Reading a Binder Interface on an ABC Domain, One Mutation at a Time

The target is an ATP-binding cassette domain-containing protein from Halapricum; domains of this family typically use ATP to drive work such as transport across membranes. No laboratory measurement enters here: the structures are computer models, and each verdict on binding is inferred from them.

Target sequence: MAEFGAEDLTKSYADVRALDGVSVSLATGEVHCLAGPNGSGKSTLFRILLGLTRPDSGTVTRPARSLVGAGFQEPAFYDSLTVAENVDTFGRLSGTPGEAWVDRVVDVFELEQMWTRRAGDLSGGFAKQLDLALALLKRPTYVLLDEPLADLDDVSTGSLLGFLDDYAESGNAVVLSSHRIEEIGPVVDRLTVMRDGTVRRRVRDTSENESIAEIYRDAVERD

The binder is a 94-residue helical miniprotein.

Starting binder sequence: MKKKISKNVKFIIKMLIEYVEQQKKEKKIKSKKAKEILKMLRKMEDVSPDTDNEVKKMKKLLIELADYIEEKNLDNDDKLQRLMFKLMVVIDRN

The predicted pose of the binder on its target:
């Protein structure tokens, strides 16, 4: 039974149909990639799943929001606070499972390098790392990450993907969007390809069947 | 229900107010849109989510705010959306 998902979602903004009959199921224990070009509806789908936007029609099944973490396409934190202050503030607001977990998150995202820097002064990959850390502070059962690899170098990308793979194996759901399909292939368990507000391809188990990059290219570029 | 929940809700609402005020000052949100958002946020600030009825009122106001943000094409402001999501999380913990 899916505790987090949507059925037959539609959503329009003036003349543009952003979602046209989209169904999705988010499962614990796996890394699920939502792939597609800009304008395919991925961000609209994330906002609807997070409860930030209502669909025009269709249904959404959500767990308690306390179980859900979100990482946004543009890094989002409180600019006037330091990195340390952002971690402390958002950790207190959302709750954390304790100091050991916060230390783990701080270590994974290398936040000590920038601990006393003002968050608004961060650039590129450092800003992204803070945003991702904030999404994980409460150790959410479901984490939804919009383009989490953007602005990360190869070392940081590898570290993040390894962490997300382990996080999913621990019984959590990792849902991410990405256009860097070849890099994420080794950790992706499930692929949903979107284009023009519809789902064009679904792969439930990527371990044995096809190159994820080739599946993506066929679903997006051929149709 | 708990003073901690009400305290956390008020804190996030103040963060939202500060963010929107700054965006208005920097002209990143049109003044009319910012004033309407601030009006909604101040209405929410006056609600104490200590009872089930007050929690329901807060949730309705939150939905109205989210709808306004979307209608006015402000839902691509990820900092605004992050704070909105945090508010939803804290309110839903009841």
């Amino acid at each position: 039974m899916a505790e987090f998902g949507a059925e037959d979602l539609t959503k329009s903004y003036a003349d543009v149909r952003a979602l046209d009959g989209v169904s999705v199921s988010l499962a614990t224990g796996e890394v699920h990639c939502l792939a597609g070009p800009n304008g395919s509806g991925k961000s609209t789908l994330f906002r609807i799943l997070l409860g930030l936007t209502r669909p025009d029609s269709g249904t959404v099944t959500r767990p308690a929001r306390s179980l859900v973490g979100a990482g946004f396409q543009e890094p989002a934190f409180y600019d006037s606070l330091t990195v340390a202050e952002n971690v402390d503030t958002f950790g207190r607001l959302s709750g954390t499972p304790g100091e050991a977990w916060v230390d783990r998150v701080v270590d994974v995202f290398e936040l000590e390098q920038m601990w006393t820097r003002r968050a608004g002064d961060l650039s590129g990959g450092f800003a992204k790392q803070l945003d991702l850390a904030l999404a994980l502070l409460k150790r959410p059962t479901y984490v939804l990450l919009d383009e989490p690899l953007a602005d990360l170098d190869d070392v940081s990308t590898g570290s993040l993907l390894g962490f997300l793979d382990d996080y999913a194996e621990s019984g959590n759901a990792v849902v991410l969007s990405s256009h860097r399909i070849e890099e994420i292939g080794p950790v992706v368990d499930r692929l949903t390809v979107m284009r023009d507000g519809t789902v064009r391809r679904r792969v439930r188990d990527t371990s044995e069947n096809e190159s994820i990059a080739e599946i993506y290219r066929d679903a997006v570029e051929r149709d | 229900m708990k003073k901690k929940i009400s305290k956390n809700v008020k804190f996030i609402i103040k963060m939202l107010i500060e963010y929107v005020e700054q965006q208005k000052k920097e002209k990143k949100i049109k003044s009319k849109k910012a004033k309407e958002i601030l009006k909604m946020l101040r209405k929410m600030e006056d609600v104490s989510p200590d009872t089930d009825n007050e929690v329901k009122k807060m949730k309705k106001l939150l939905i109205e705010l989210a709808d306004y943000i979307e209608e006015k094409n402000l839902d691509n402001d990820d900092k605004l959306q992050r704070l909105m999501f945090k508010l939803m999380v804290v309110i839903d913990r009841n």

The site on the target is mixed. Leu50, Leu52, Val68, Ala70, Phe72 and Phe90 offer greasy surface, while Lys11, Arg47, Arg54 and Arg65 bring positive charge and Glu74, Asp79 and Asp131 negative charge. In the starting model the binder meets this surface mainly with helix 4, helped by helices 1 and 3. Asp67, Glu70 and Asp75 pair with Arg54, Lys11 and Arg47 of the target, and Arg82 pairs with its Asp131. Each candidate below is compared with the parent, meaning the best design so far.

1. The first candidate carries D78Y, on helix 4 of the binder. Asp78 lies against the target's Phe72 and Glu74 and hydrogen-bonds to the backbone of Gln73 and Glu74. If the D78Y variant were made, would it lose grip on the target? No, its grip is predicted to tighten, and D78Y is carried forward. Tyr78 packs on Phe72, Gln73 and Glu74 and hydrogen-bonds to Gln73, while the binder's Arg93 gains a hydrogen bond to the backbone of Ser94. A likely reason is that an aromatic ring suits Phe72 better than a charged group does, and it removes a negative charge from beside Glu74.

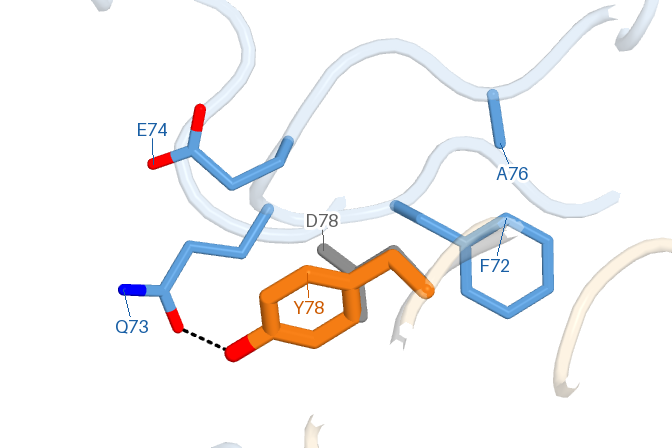
Close-up of D78Y, with the old side chain in gray, the new one in orange and the target's Phe72, Gln73, Glu74 and Ala76 in blue. Each close-up shows one of several predicted models, with close polar atoms joined by dashes; the text counts only contacts that most of the models share.

2. Next door on helix 4, the mutation is K79A. Lys79 packs on the target's Ala76 and forms a salt bridge with its Asp79. Weaker or stronger: the binder with K79A? Weaker, by prediction, so the parent stays. Ala79 makes no steady contact with the target. The short, uncharged side chain probably costs the binder because nothing replaces the charge pairing with Asp79.

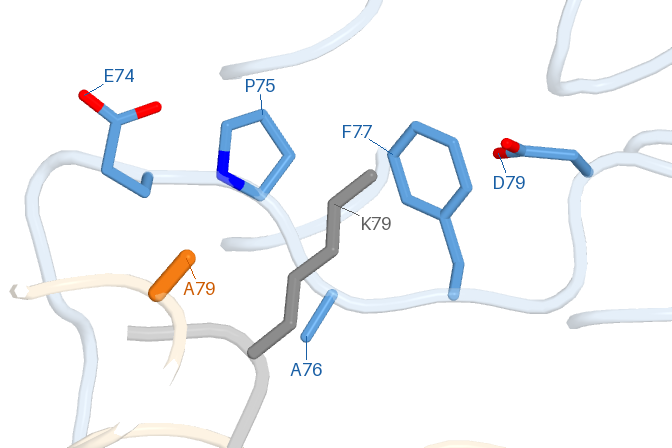
Close-up of K79A, with the target's Glu74, Pro75, Ala76, Phe77 and Asp79.

3. Near the end of helix 4, a candidate tests R93F. In the parent, Arg93 hydrogen-bonds to the backbone of the target's Ser94. Does the R93F variant retain less affinity for the target than the parent? Yes, it is expected to retain less, and the mutation is dropped. Phe93 does find a partner: it packs on the target's Arg65, and its own backbone hydrogen-bonds to that residue. The loss may reflect the polar link to Ser94, which a phenylalanine side chain cannot make.

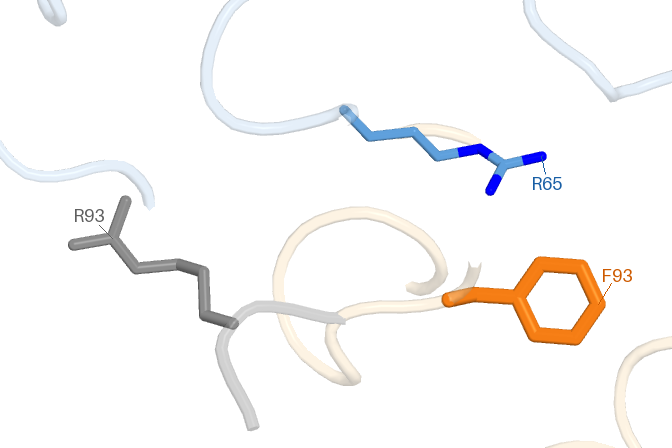
Close-up of R93F, with the old binder laid onto the new pose and the target's Arg65 shown.

4. Two mutations now arrive together: E18Y on helix 1 and F85I on helix 4. Glu18 hydrogen-bonds to and packs on the target's Tyr78; Phe85 sits among Leu50, Arg65, Val68 and Ala70. Evaluate the effect of E18Y with F85I on the affinity of the binder for the target. Affinity is predicted to fall sharply, and the parent is kept. The model gives no trustworthy placement for the pair, so there are no new contacts to read. Ile85 is greasy but lacks an aromatic ring, which may matter; still, the pair cannot show which mutation does the harm.

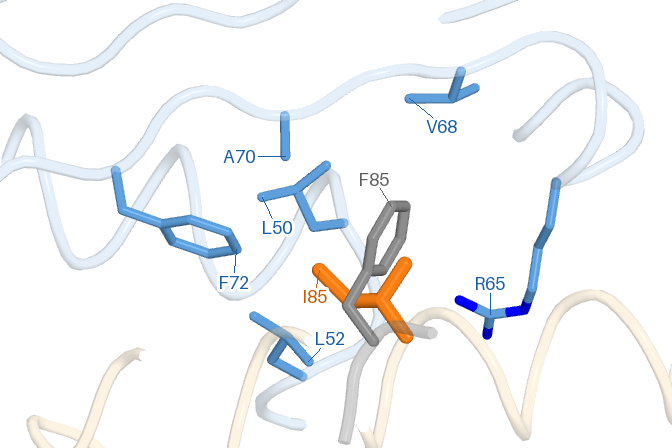
Close-up of F85I, with the target's Leu50, Leu52, Arg65, Val68, Ala70 and Phe72.

5. Another double candidate combines L83I and M88I, both on helix 4. Leu83 packs on the target's Phe90, and Met88 lies over Gly51, Leu52 and Arg65. If the variant with L83I and M88I were made, would it lose grip on the target? Yes, its grip is predicted to loosen greatly, so neither mutation is kept. Again the modelled pose is too uncertain to interpret. Both swaps exchange one greasy side chain for another, so polarity is not an obvious culprit, and the contacts leave the cause open.

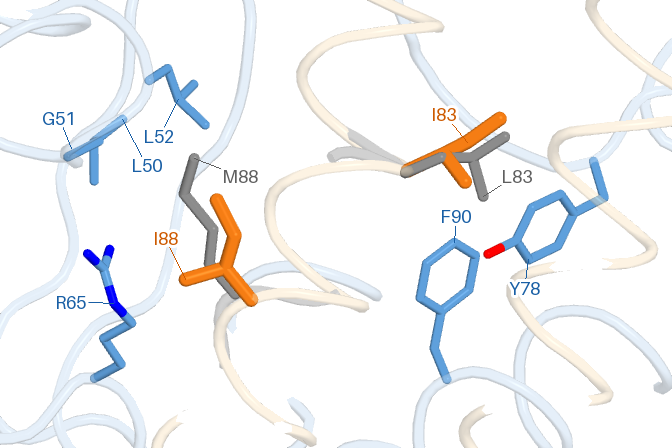
Close-up of M88I and L83I, with the target's Leu50, Gly51, Leu52, Arg65, Tyr78 and Phe90.

6. Helix 4 is changed twice again, with F85Q and V89H. Phe85 has the greasy surroundings described above, and Val89 packs on the target's Arg65. Weaker or stronger: the binder with F85Q and V89H? Much weaker, the model predicts, and the parent remains. No reliable arrangement emerges for either new side chain. Both mutations add polarity, which may suit this contact surface poorly, but this candidate alone cannot divide the blame.

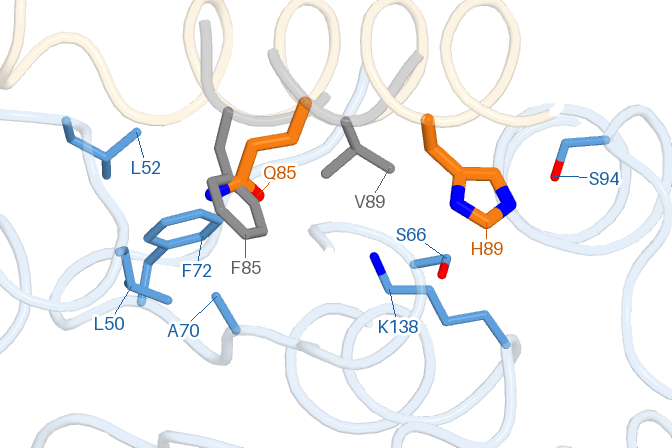
Close-up of F85Q and V89H, with the target's Leu50, Leu52, Ser66, Ala70, Phe72, Ser94 and Lys138.

7. Back on helix 1, E18R is made alone. Glu18 both hydrogen-bonds to and packs on the target's Tyr78. Does the E18R variant retain less affinity for the target than the parent? Yes, it is predicted to retain less, and Glu18 stays. Arg18 makes only slight contact with Tyr78, and the hydrogen bond is gone. The longer, positively charged side chain seems unable to replace what glutamate provides here.

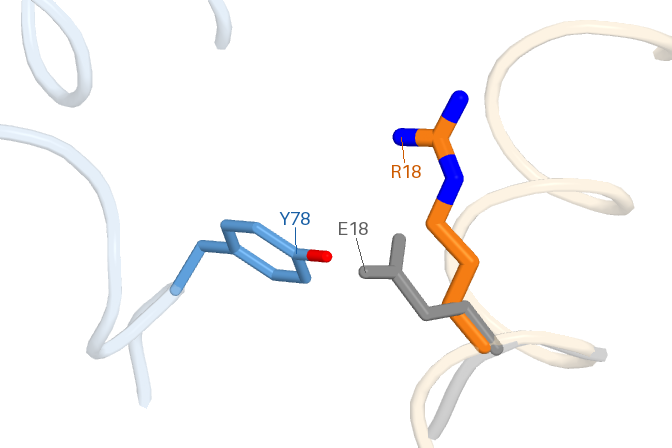
Close-up of E18R, with the target's Tyr78.

8. On helix 3, the mutation is E70L. Glu70 forms a salt bridge with the target's Lys11 and packs on its Tyr13. Evaluate the effect of E70L on the affinity of the binder for the target. Affinity is predicted to decrease, so the mutation is not adopted. Leu70 still packs on Tyr13 and adds contact with Thr53, yet it carries no charge. The likely cost is that Lys11 loses its partner, which extra greasy contact does not appear to repay.

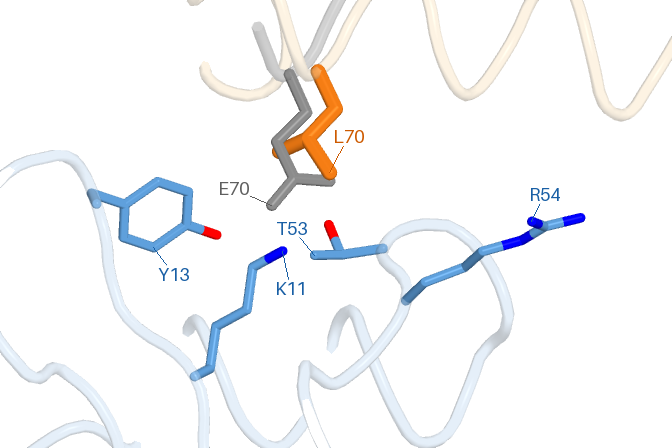
Close-up of E70L, with the target's Lys11, Tyr13, Thr53 and Arg54.

9. Position 78 of the binder returns with Y78M. The parent's Tyr78 packs on the target's Phe72, Gln73 and Glu74 and hydrogen-bonds to Gln73. If the Y78M variant were made, would it lose grip on the target? Yes, its grip is expected to loosen, and the tyrosine is retained. Met78 keeps Phe72 and Glu74 but loses Gln73. Nearby, Lys79 gains packing on Phe77, while Gln81 loses Phe72 and Phe85 loses Arg65. A flexible, non-aromatic chain may be a poorer match than a flat ring for this patch.

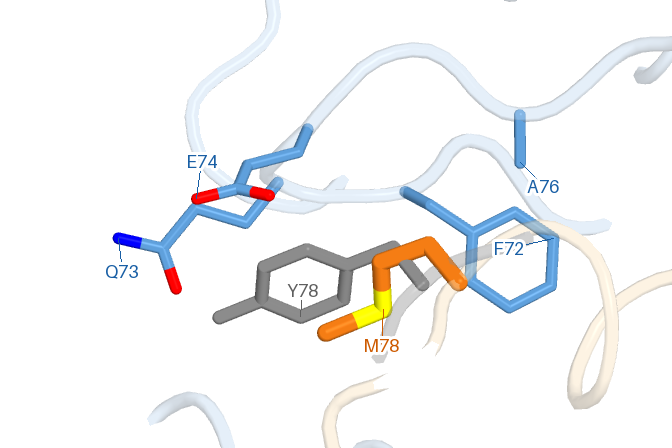
Close-up of Y78M, with the target's Phe72, Gln73, Glu74 and Ala76.

10. The next candidate joins M15F on helix 1 to F85M on helix 4. Met15 packs on the target's Tyr78, and Phe85 on Leu50, Arg65, Val68 and Ala70. Weaker or stronger: the binder with M15F and F85M? Far weaker, according to the prediction, so the parent is unchanged. The model again offers no dependable pose. Losing the ring at position 85 could contribute, but the effect of M15F cannot be separated from it.

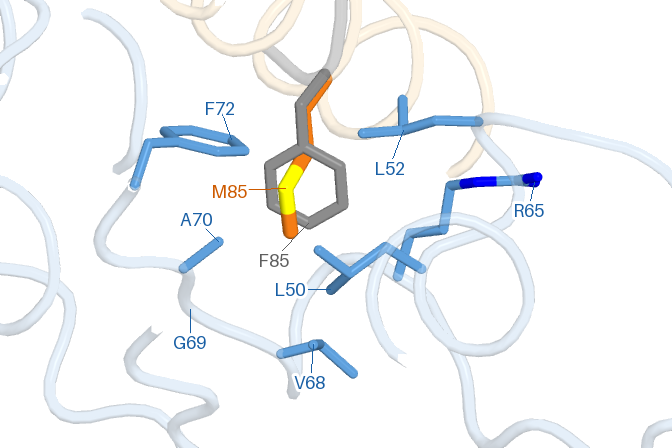
Close-up of F85M, with the target's Leu50, Leu52, Arg65, Val68, Gly69, Ala70 and Phe72.

11. M84I tests a helix 4 residue at the margin of the interface, where Met84 makes only faint contact with the target's Leu52. Does the M84I variant retain less affinity for the target than the parent? Yes, it is predicted to retain less, and Met84 stays. Ile84 has no steady contact; Phe85 also loses its packing on Arg65, and Arg93 its hydrogen bond to the backbone of Ser94. The cost may therefore be largely indirect, through changed neighbors.

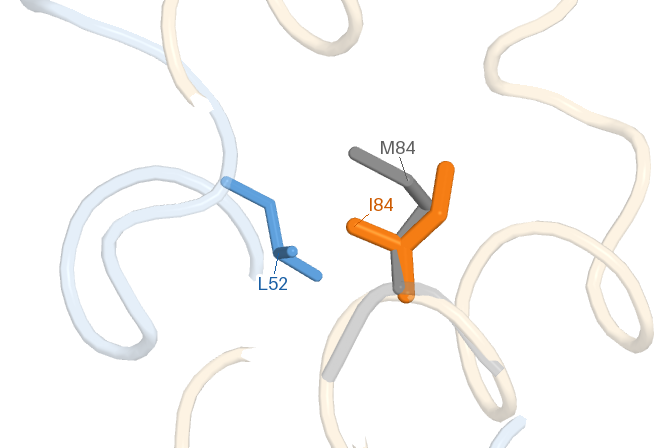
Close-up of M84I, with the target's Leu52.

12. Near the start of helix 1, the mutation is N8F. Asn8 packs on the target's Leu93. Evaluate the effect of N8F on the affinity of the binder for the target. Affinity is predicted to drop by a large margin, and the mutation is rejected. Phe8 still packs on Leu93, so the contacts do not explain the result. A greasy neighbor is evidently no guarantee that a larger greasy side chain will help.

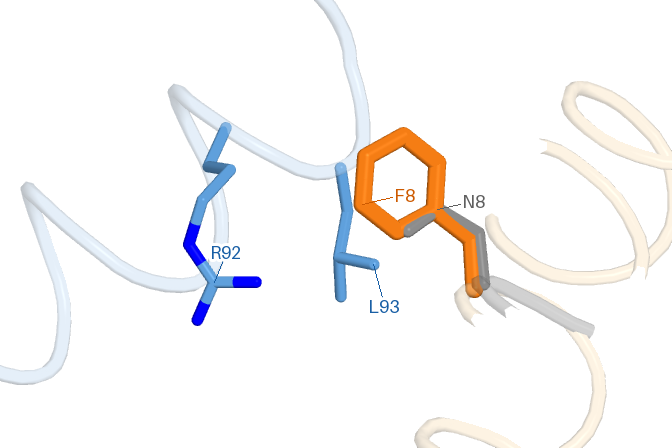
Close-up of N8F, with the target's Arg92 and Leu93.

13. F85Q now appears by itself. Phe85 packs on the target's Leu50, Arg65, Val68 and Ala70. If the F85Q variant were made, would it lose grip on the target? Yes, a large loss of grip is predicted, and Phe85 is kept. Gln85 only grazes Leu52, Val68 and Lys138. Gln81 loses its packing on Phe72, and Lys86 comes close to the like-charged Lys138. A polar side chain probably fits poorly among these greasy residues. On its own, then, F85Q is enough for a large predicted loss, which helps in rereading its earlier pairing with V89H.

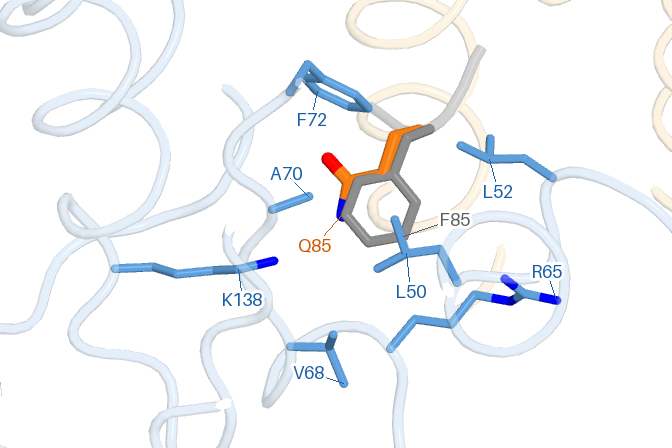
Close-up of F85Q, with the target's Leu50, Leu52, Arg65, Val68, Ala70, Phe72 and Lys138.

14. D67L on helix 3 is paired with F85L on helix 4. Asp67 forms a salt bridge with the target's Arg54, and Phe85 holds the same greasy contacts as before. Weaker or stronger: the binder with D67L and F85L? Much weaker, by prediction, and the parent stands. No pose is clear enough to show new contacts. Leucine cannot pair with Arg54, nor does it supply an aromatic ring at position 85; either change, or both, could be responsible.

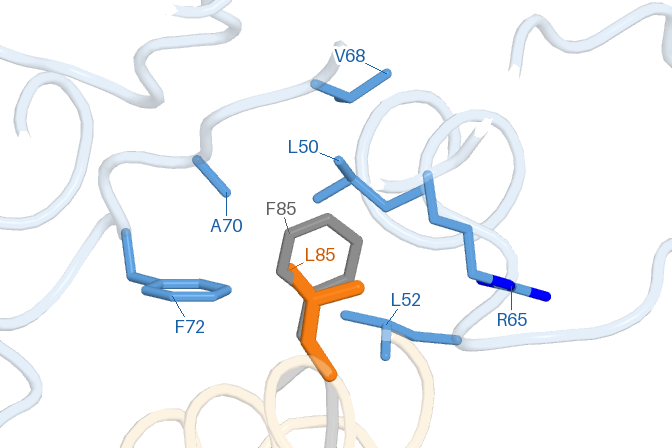
Close-up of F85L, with the target's Leu50, Leu52, Arg65, Val68, Ala70 and Phe72.

15. Another helix 4 pair is Y78F with D92E. Tyr78 packs on the target's Phe72, Gln73 and Glu74 and hydrogen-bonds to Gln73; Asp92 packs on and forms a salt bridge with Arg65. Does the variant with Y78F and D92E retain less affinity for the target than the parent? No, it is predicted to hold far more, and both mutations are carried forward. Phe78 keeps all three packing partners without the hydrogen bond. Glu92 keeps the salt bridge and adds a hydrogen bond to the backbone of Arg65. Elsewhere, Met15 gains a backbone hydrogen bond to the target's Tyr78, Leu83 packs on that same tyrosine, and Lys79 packs on Phe77. Keeping both the ring and the negative charge fits the result, but the gain cannot be divided between the two mutations.

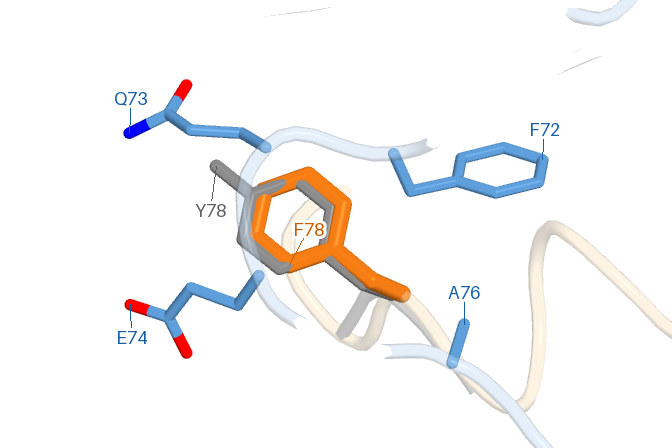
Close-up of Y78F, with the target's Phe72, Gln73, Glu74 and Ala76.

The best design overall is this last candidate, which differs from the starting binder by D78F and D92E and is predicted to bind far more strongly.

Final binder sequence: MKKKISKNVKFIIKMLIEYVEQQKKEKKIKSKKAKEILKMLRKMEDVSPDTDNEVKKMKKLLIELADYIEEKNLDNDFKLQRLMFKLMVVIERN

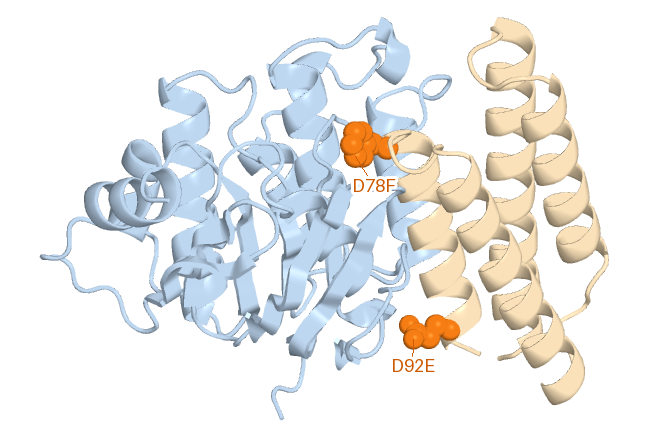
The whole final complex, with the target in pale blue, the binder in pale orange and the side chains that differ from the start as orange spheres.

What does this target want from a binder? The predictions favor a helix 4 that presents an aromatic side chain at position 78, facing Phe72, Gln73 and Glu74. Tyrosine there is preferred to aspartate or methionine, and phenylalanine belongs to the best design, though it arrived with D92E. They also favor phenylalanine at position 85, among Leu50, Val68 and Ala70. Glutamine there is costly on its own; isoleucine, methionine and leucine appeared only in poor pairs, so their separate costs remain unknown.

Around this greasy center, charges should match. The predictions favor Lys79 facing Asp79 of the target, Glu70 facing Lys11, and an acid at position 92 facing Arg65, with glutamate in the best design. Asp67 facing Arg54 looks sensible, but was never tested alone. Glu18 beside the target's Tyr78 and Arg93 near Ser94 are also better kept than replaced by arginine and phenylalanine, respectively.

The changes to avoid are those that strip a charge from its partner, put a polar group at position 85, or add bulk at position 8 merely because Leu93 is greasy. Met84 is best left alone despite its faint contact. For Met15, Leu83, Met88 and Val89, the evidence comes only from pairs, so keeping them is a cautious choice rather than a proven need.